# Minibinder design review: DUF4864 domain-containing protein

The target is a DUF4864 domain-containing protein from Alphaproteobacteria.

Target sequence: MRVFLLTLVVVFAATSAKADNSLPETETAAIRTVIQDQLDAFNRDDGVRAFSHASPDIQGIFQTVEVFMTMVRSGYQPVYRSARHEFGQLHVVDGEPIQEVYVTGQDGMAALAVYTMQQQPDGTWKINGCSLYPVPDVSV

Starting binder, the first reference: EEVAELFAALMSASAEEYEEISEELLEKIKEEVDEEDYENIKEVLENIYKKYSESDDDDDDDDSKKKFLKNFFQPVYNYYQEVKEKNQ

Backbone model:
């Protein structure tokens, strides 16, 4: 009973936001720069630059810029033609940064893009995954 | 539907089960998309399988495998959903 009460106090205190970002701000900024550069590259149809931000694993799976761009164009429209983006929370899970990005496509469609990031041996960041989730339309 | 269930089955498949499930998945996708889209899906699924087989050892928990597979299967599923709608 007393141990249970102490556990409750610790759990309540642990709900405070003590470590919502365990990366240095310089690394967080570097991650966000990579994502923004890829979004800009998609809007220019610069497939070489957009593909260059993908991790070696992603590049091995898609193998060519042409296949990569084809799948992004068809399956990731708000990312492929973004009009606006807003960075959300960054979380580190098992050493991998996960960056939330709220994206509005040029057609007005909103999505939550969740990027999994991978640090390279030279310290640079690559995108190792991106999942899209719908968000409510909140146009005002 | 059958394709969505087969994609979900791939995410839980062992390396031995993957090849059989992917063959069934590709047979159904072939009926729904044009030849170029089918070949793109097939190539990417084969490459995911190679990557999965290279990293398939006994030390990972179920959540780590699901995260790995989700990062690679999600683009393919999104692509299939879009190109399927073009054929209706």
């Amino acid at each position: 009973m007393r141990v249970f009460l102490l556990t409750l106090v610790v759990v309540f205190a642990a709900t405070s936001a003590k470590a919502d970002n365990s990366l240095p701000e310089t690394e967080t900024a570097a991650i966000r720069t990579v994502i923004q550069d890829q979004l800009d590259a998609f809007n220019r149809d610069d497939g070489v630059r957009a593909f260059s931000h993908a991790s070696p694993d992603i590049q091995g799976i898609f193998q060519t810029v042409e296949v990569f761009m084809t799948m992004v164009r068809s399956g990731y429209q708000p990312v492929y033609r973004s009009a606006r983006h807003e960075f959300g929370q960054l979380h580190v899970v098992d050493g991998e940064p996960i960056q939330e990005v709220y994206v509005t496509g040029q057609d007005g469609m909103a999505a939550l893009a969740v990027y999994t990031m991978q640090q390279q041996p030279d310290g640079t960041w690559k995108i190792n995954g991106c999942s899209l989730y719908p968000v409510p339309d909140v146009s005002v | 539907e059958e394709v969505a269930e087969l994609f979900a089955a791939l995410m839980s498949a062992s390396a031995e089960e993957y090849e059989e499930i992917s063959e069934e998945l590709l047979e159904k996708i072939k009926e729904e998309v044009d030849e170029e889209d089918y070949e793109n899906i097939k190539e990417v699924l084969e490459n995911i399988y190679k990557k999965y087989s290279e990293s398939d050892d006994d030390d990972d928990d179920d959540d780590s495998k699901k995260k790995f597979l989700k990062n690679f299967f999600q683009p393919v599923y999104n692509y299939y959903q879009e190109v399927k709608e073009k054929n209706q």

All structures and binding changes described here are computational predictions, not experimental observations.

## 1. N47W+K67D+F72L

Binder N47, in helix 3, rests on target I61 and hydrogen-bonds to its backbone. In helix 4, K67 grazes target V93 and I98, while F72 sits against target I58 and I61. After these mutations, predicted affinity is much lower, and the starting binder remains the reference. No reliable pose emerges, so a lost hydrogen bond, reversed charge and reduced packing are all possible causes.

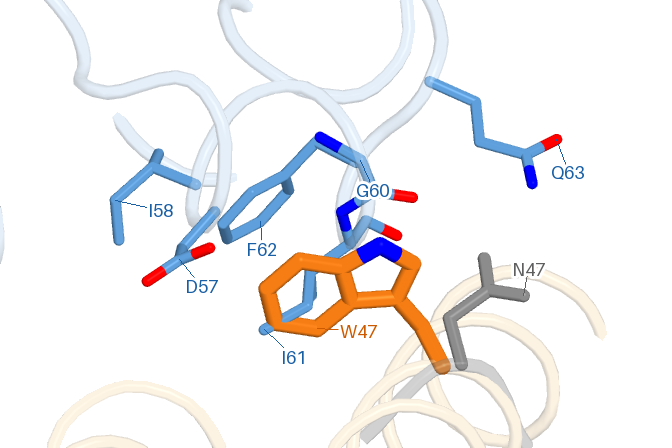
N47W overlaid on the reference pose, with the old side chain gray, the new one orange, and target residues including I61 and Q63 blue. Here and below, any dashes link polar atoms that lie close in one sampled model; the text counts only contacts that most of the models share.

## 2. V44E+K70L

Binder V44 lies against target F62 and M71, and binder K70 hydrogen-bonds to target Y133. Once both mutations are made, the modelled interaction is severely undermined, and the candidate is dropped. Its placement is uncertain, but putting a carboxylate against two hydrophobic side chains is probably costly.

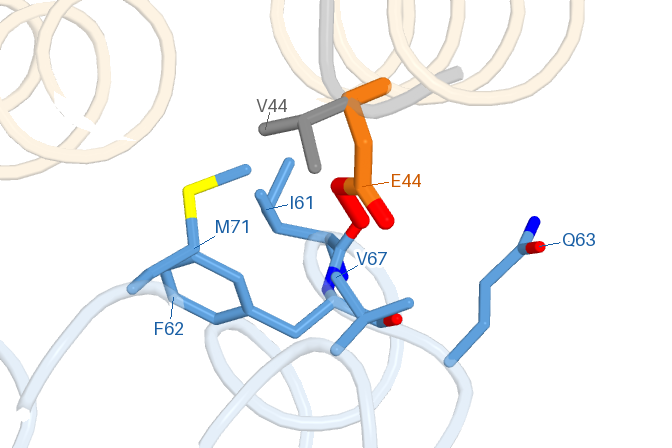
V44E beside target F62, V67 and M71.

## 3. E43N+K51A

Binder E43 only brushes target Q63, whereas binder K51 leans on target D57 and forms a salt bridge with it. On this prediction, the pair would leave binding about the same, so the reference stands. The pose shifts, N43 has no lasting contact, and A51 just reaches target I61. The salt bridge appears dispensable, perhaps because water solvates both charges about as well.

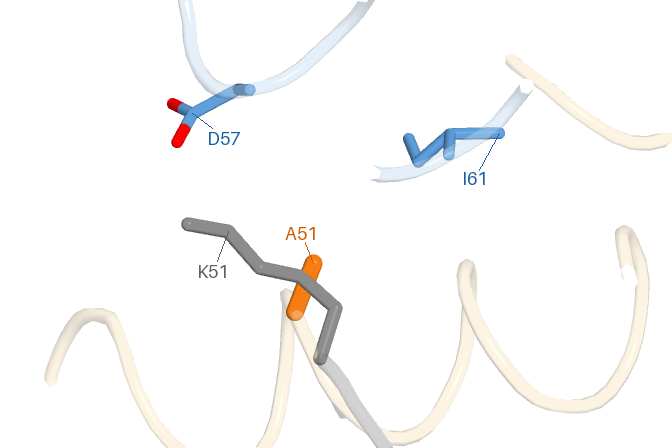
K51A with target D57 and I61.

## 4. N40E+P75R

Binder N40 lightly touches target V67 and M71, and binder P75 nestles against target F62 and Y76. With both mutations applied, binding is expected to be reduced, and neither is kept. There is no dependable pose to inspect, though a long, charged arginine seems ill-suited to the aromatic site that compact proline occupies.

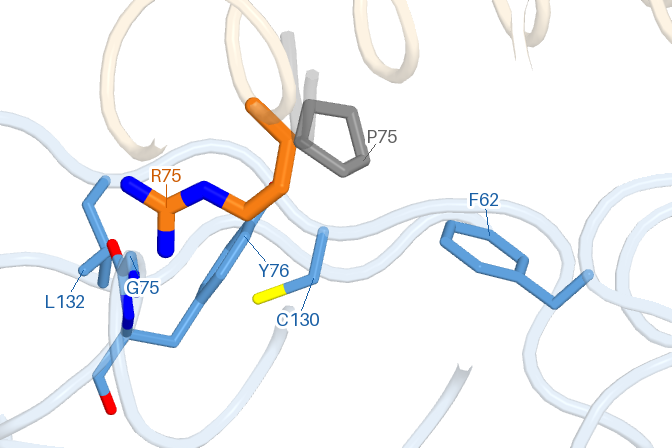
P75R overlaid on the reference pose, near target F62, Y76 and L132.

## 5. V44L+F72H+P75I+Y79N

These binder positions cover a largely hydrophobic target surface: V44 meets F62 and M71, F72 meets I58 and I61, P75 meets F62 and Y76, and Y79 meets T70 and M71. Predicted binding with the four mutations worsens, leaving the reference in place. The candidate cannot be positioned reliably. Crowding at 44 and 75 or poorer hydrophobic coverage at 72 and 79 could be responsible.

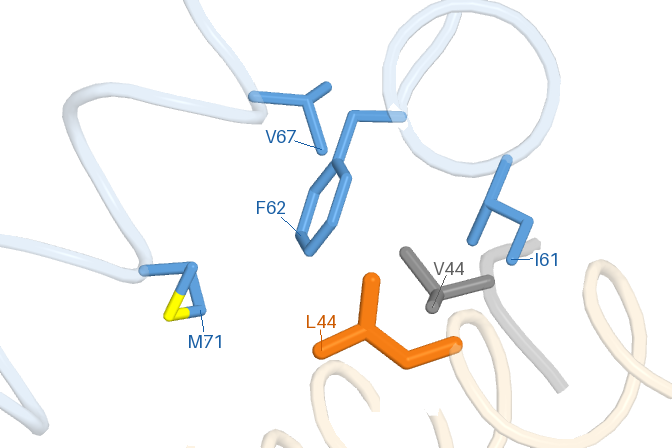
V44L among target I61, F62, V67 and M71.

## 6. V44W+N47L

Binder V44 contacts target F62 and M71, and binder N47 hydrogen-bonds to the target's I61 backbone. Compared with the reference, this candidate is predicted to bind worse and is set aside. Its contacts are unresolved. Tryptophan may be too large for the valine site, and a leucine side chain cannot supply the hydrogen bond.

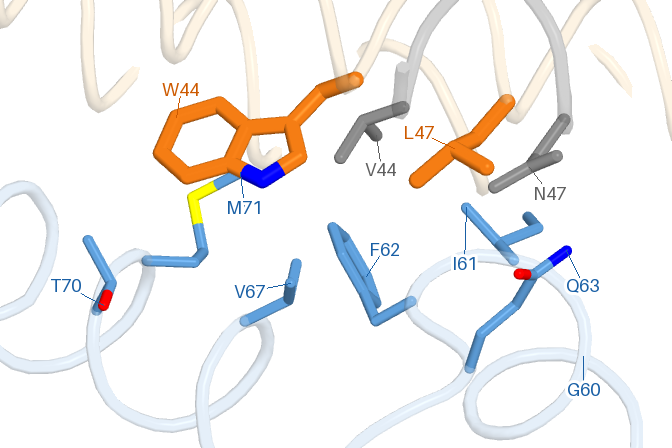
V44W+N47L with target I61, F62, Q63 and M71.

## 7. K51F+K67R

Binder K51 pairs with target D57, while binder K67 skims target V93 and I98. After these mutations, predicted affinity is higher, and the candidate becomes the reference. F51 lies across target D57 and I61, R67 forms a salt bridge with target D94, and binder N71 gains a hydrogen bond to the target's N128 backbone. The ring's broader packing and arginine's reach may both help.

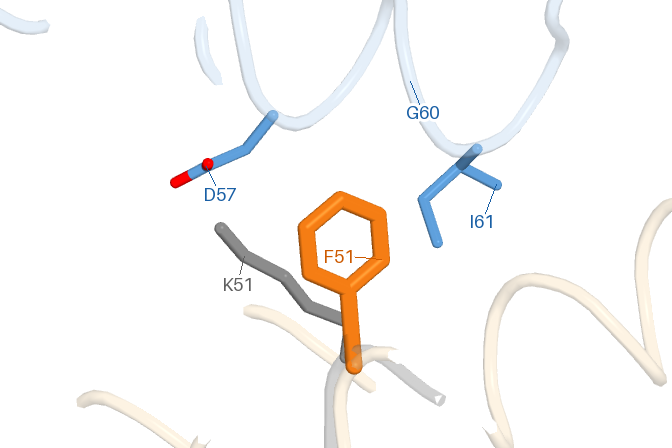
K51F beside target D57, G60 and I61.

## 8. I41G+I48F

Binder I41 has marginal contact with target M71, and binder I48 presses on target I61. Once both are replaced, the computed interaction is greatly weakened, and the reference is unchanged. No trustworthy pose results. Glycine may destabilize helix 3, while phenylalanine may crowd target I61.

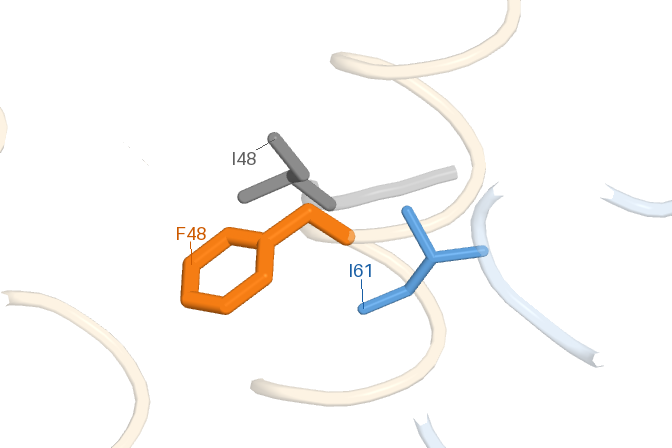
I48F next to target I61.

## 9. S64A+N78L+Y79F

Binder S64 grazes target D94, N78 touches target G75 and hydrogen-bonds to its backbone, and Y79 covers target T70, M71 and S74. On this prediction, the mutations would make binding stronger, and all three enter the reference.

A64 has no persistent contact, L78 spans target G75 and Y76, and F79 keeps tyrosine's partners. Binder Q74 gains hydrogen bonds to target Y76 and the L132 backbone. Added packing and these new bonds plausibly outweigh the bond lost at 78.

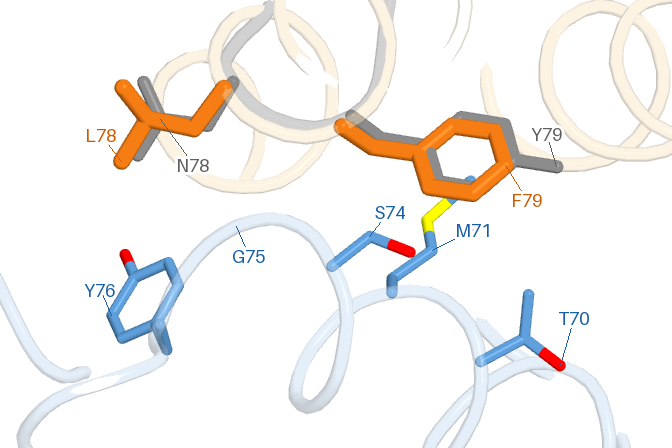
N78L+Y79F with target T70, M71, S74, G75 and Y76.

## 10. F51L+L78F

Binder F51 covers target D57 and I61, and binder L78 covers target G75 and Y76. With this exchange applied, modelled binding is reduced, so it is not adopted. L51 retains only target I61, and F78 only target G75. Binder N71 also loses its packing on target G129, and Q74 its bond to target Y76. Both sites stay hydrophobic, which suggests that shape matters.

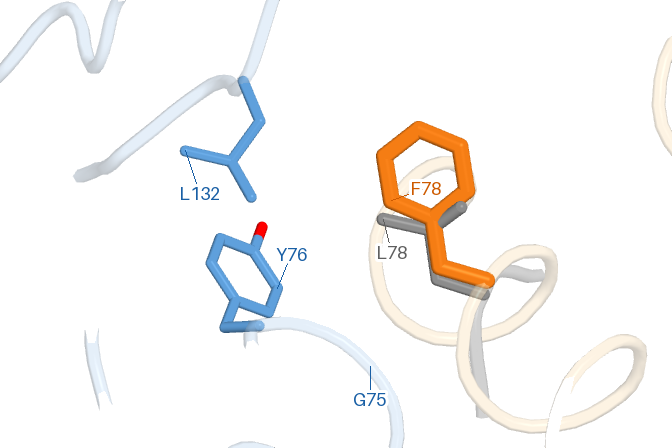
L78F near target G75, Y76 and L132.

## 11. N47E+Q74R

Both binder amides hydrogen-bond to the target backbone, N47 at I61 and Q74 at L132. Q74 also bonds to target Y76. Predicted binding with the charged replacements worsens sharply, and the reference stays. The pose is indeterminate, but glutamate cannot donate a hydrogen bond as asparagine does, and arginine may be too long to reproduce glutamine's geometry.

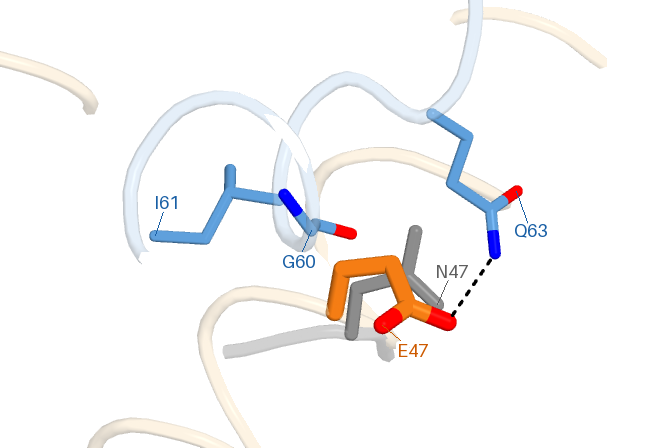
N47E beside target G60, I61 and Q63.

## 12. N40L+F72Y

Binder N40 barely reaches target V67, T70 and M71, while binder F72 rests on target I58 and I61. Assessed against the reference, this candidate is predicted to bind better and replaces it. L40 settles against target V67 and M71, and Y72 keeps both isoleucine contacts, although binder V44 loses target M71. The new hydrophobic packing at 40 is a plausible explanation, but neither mutation is tested alone.

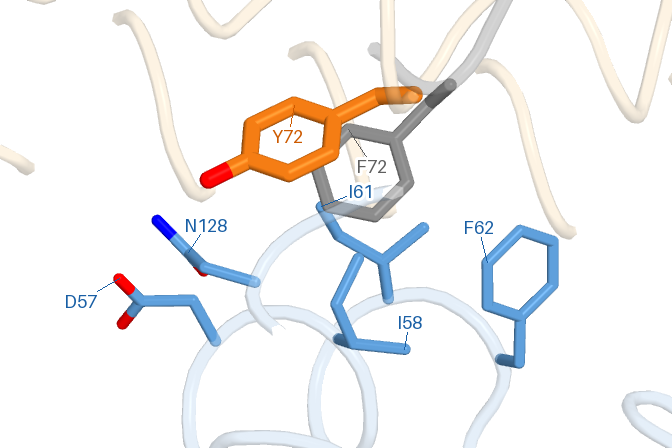
F72Y with target D57, I58, I61, F62 and N128.

## 13. V44W+K70L+Q74L

Binder V44 touches target F62, and K70 hydrogen-bonds to target Y133. Binder Q74 lies on target S131 and bonds to Y76 and the L132 backbone. After these mutations, computed affinity is far lower, and none is retained. No credible pose is found. Excess bulk at 44 and the removal of two hydrogen-bonding side chains could each contribute.

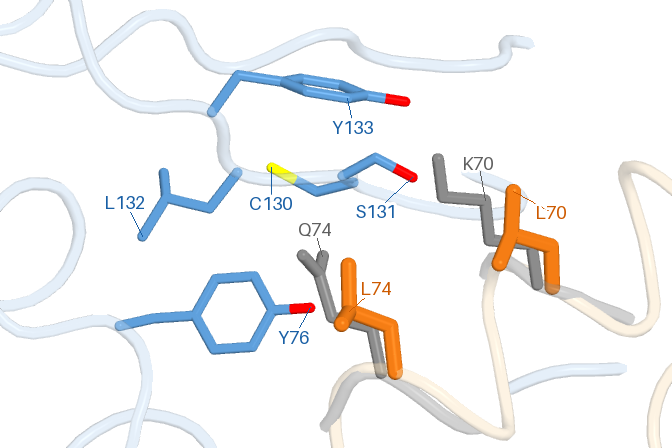
K70L+Q74L overlaid on the reference pose, near target Y76, S131, L132 and Y133.

## 14. D59K+D62A+N71S+E82Q

Binder D59 and D62 have no stable target contact. N71 hydrogen-bonds to target T116 and S131 and sits on G129, while binder E82 rests on target S74. Once the mutations are made, the predicted interaction is roughly preserved, and the reference is kept. S71 still meets target G129, and Q82 still meets target S74, so asparagine's hydrogen bonds seem inessential.

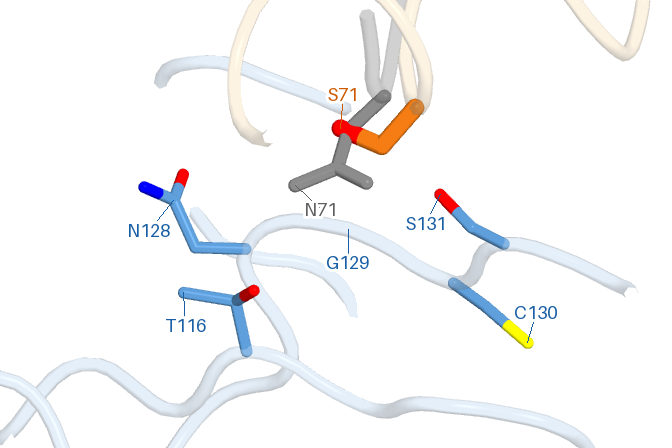
N71S among target T116, G129 and S131.

## 15. N71S+Y72M+Q81E+E85K

Binder N71 contacts target T116, G129 and S131, and Y72 contacts target I58 and I61. Binder Q81 and E85 have no steady partners on the target. On this prediction, the set would strengthen binding, and it becomes the reference.

S71 makes only glancing contacts, while M72 keeps both isoleucines. Binder V44 regains target M71, and R67 gains packing on target V93 and a salt bridge with E96. A smaller residue beside flexible methionine may let helix 4 seat better, though the charge changes could also contribute.

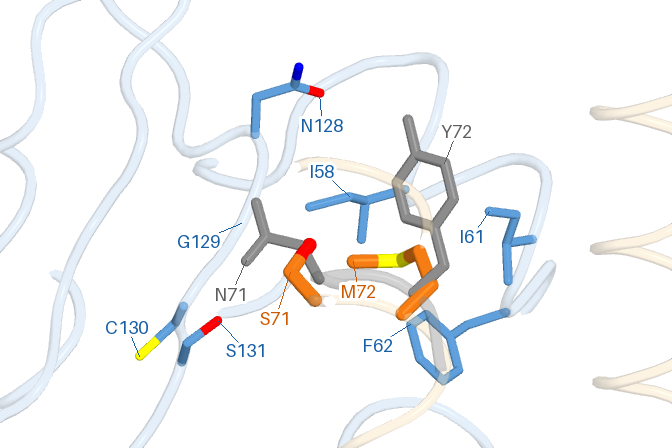
N71S+Y72M with target I58, I61, G129 and S131.

## 16. A15L+P75A

Binder A15, in helix 2, makes no consistent target contact, and P75 sits against target F62 and Y76. With both mutations applied, predicted binding is enhanced, giving a new reference.

L15 stays off the interface, and A75 keeps only target Y76. Binder L40 gains target T70, M72 gains target F62, and S71 hydrogen-bonds to the target's C130 backbone. Binder V44 loses target M71, and Q74 loses its bond to target Y76 and its packing on L132. Alanine may allow a more regular helix 4, although an indirect effect of L15 cannot be excluded.

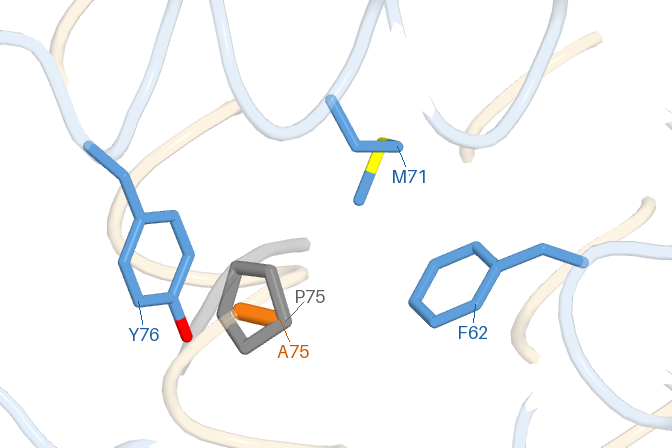
P75A beside target F62, M71 and Y76.

## 17. L40I+F68L+A75P+V76A

Binder L40 covers target V67, T70 and M71, and F68 spans target D57, I58, I61 and N128. Binder A75 meets target Y76, and V76 brushes target M71. Modelled binding with these mutations worsens, and they are discarded.

I40 barely reaches leucine's partners, L68 keeps only target N128, and A76 remains marginal. Proline's earlier contacts return, but binder F51, S71 and M72 lose their contacts with target I61, C130 and F62, respectively. Losing the ring at 68 and restoring proline are both plausible causes.

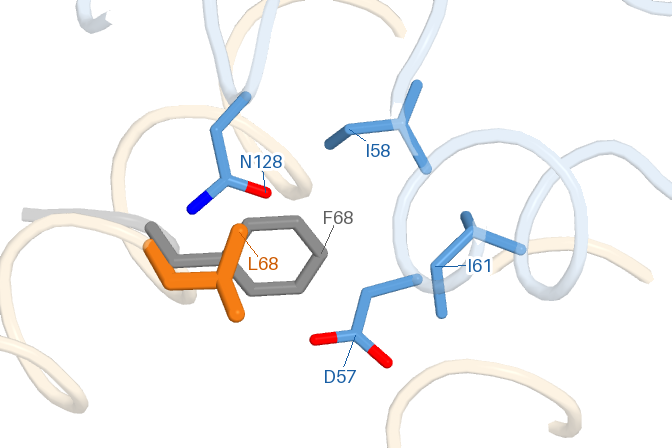
F68L with target D57, I58, I61 and N128.

## 18. L40I+D63G

Binder L40 lies on target V67, T70 and M71, while binder D63 sits near the like-charged target D94. Set against the reference, the candidate is predicted to bind about equally and is not carried forward. I40 keeps only target M71, and G63 has no lasting contact. Relief of repulsion may offset reduced packing, or both effects may be small.

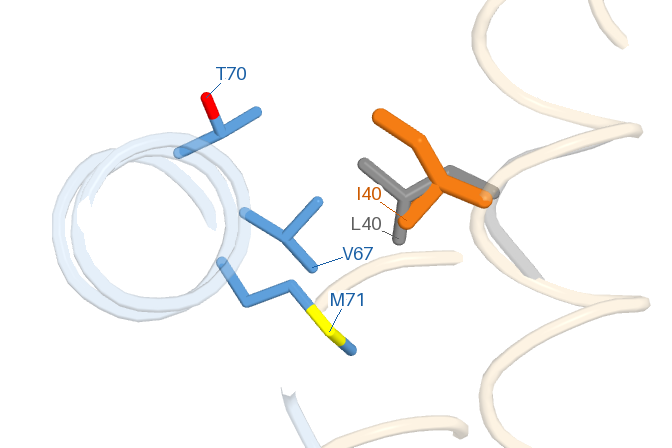
L40I near target V67, T70 and M71.

## 19. A64I+F68L+Q74F+E82L

Binder A64 grazes target E96, and F68 covers target D57, I58, I61 and N128. Binder Q74 rests on target S131 and bonds to the L132 backbone, while E82 meets target S74. After these mutations, predicted affinity is much lower, and the reference stands.

I64 gains packing on target V93 and I98, but L68 and L82 make only faint contacts and F74 has no stable one. Binder M72 loses target F62, and L78 loses target Y76. Removing the ring at 68 and the hydrogen bond at 74 probably outweighs the added packing.

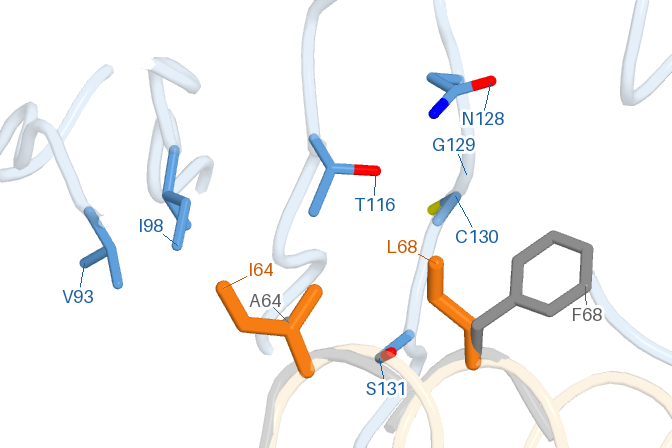
A64I+F68L with the reference overlaid on the new pose, near target V93, I98 and N128.

## Overall best design

Candidate 16 is the best overall, with a confidently modelled interface and predicted binding far better than the starting binder's. It carries A15L+N40L+K51F+S64A+K67R+N71S+F72M+P75A+N78L+Y79F+Q81E+E85K.

Final sequence: EEVAELFAALMSASLEEYEEISEELLEKIKEEVDEEDYELIKEVLENIYKFYSESDDDDDDDDAKKRFLKSMFQAVYLFYEEVKKKNQ

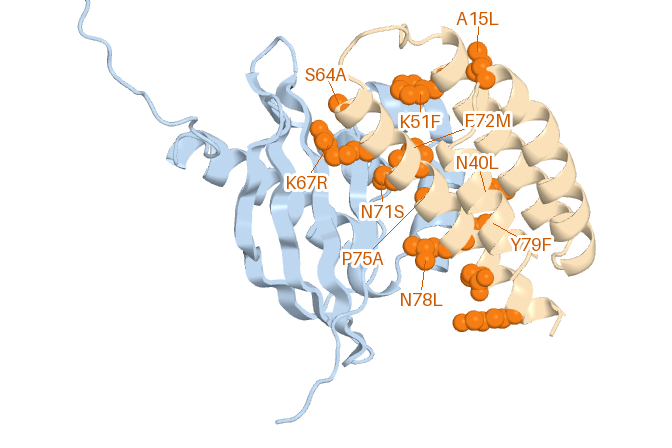
The final complex, with the target pale blue, the binder pale orange, and side chains that differ from the start as orange spheres.

## What this target wants

The predictions favor a closely fitted hydrophobic face on binder helices 3 and 4. Because mutations come in groups, individual preferences are inferred. Binder I48, F51, F68 and M72 surround target I61, with rings favored at 51 and 68 and methionine or a large aromatic accommodated at 72. Binder L40, L78 and F79 extend the packing over target V67, M71 and Y76. Compact residues suit the positions between: valine at 44 and alanine at 75.

The favored polar contacts mostly address the target backbone, through binder N47 to I61, S71 to C130 and Q74 to L132. Arginine at 67 complements target D94 or E96.

The predictions argue against charge or extra bulk at 44 and 75, replacing the amides at 47 and 74, and shrinking F68. Candidates containing K70L or I41G+I48F also fare poorly. Added hydrophobic surface looks most useful where it extends the existing patch while leaving the backbone hydrogen bonds from 47 and 74 intact.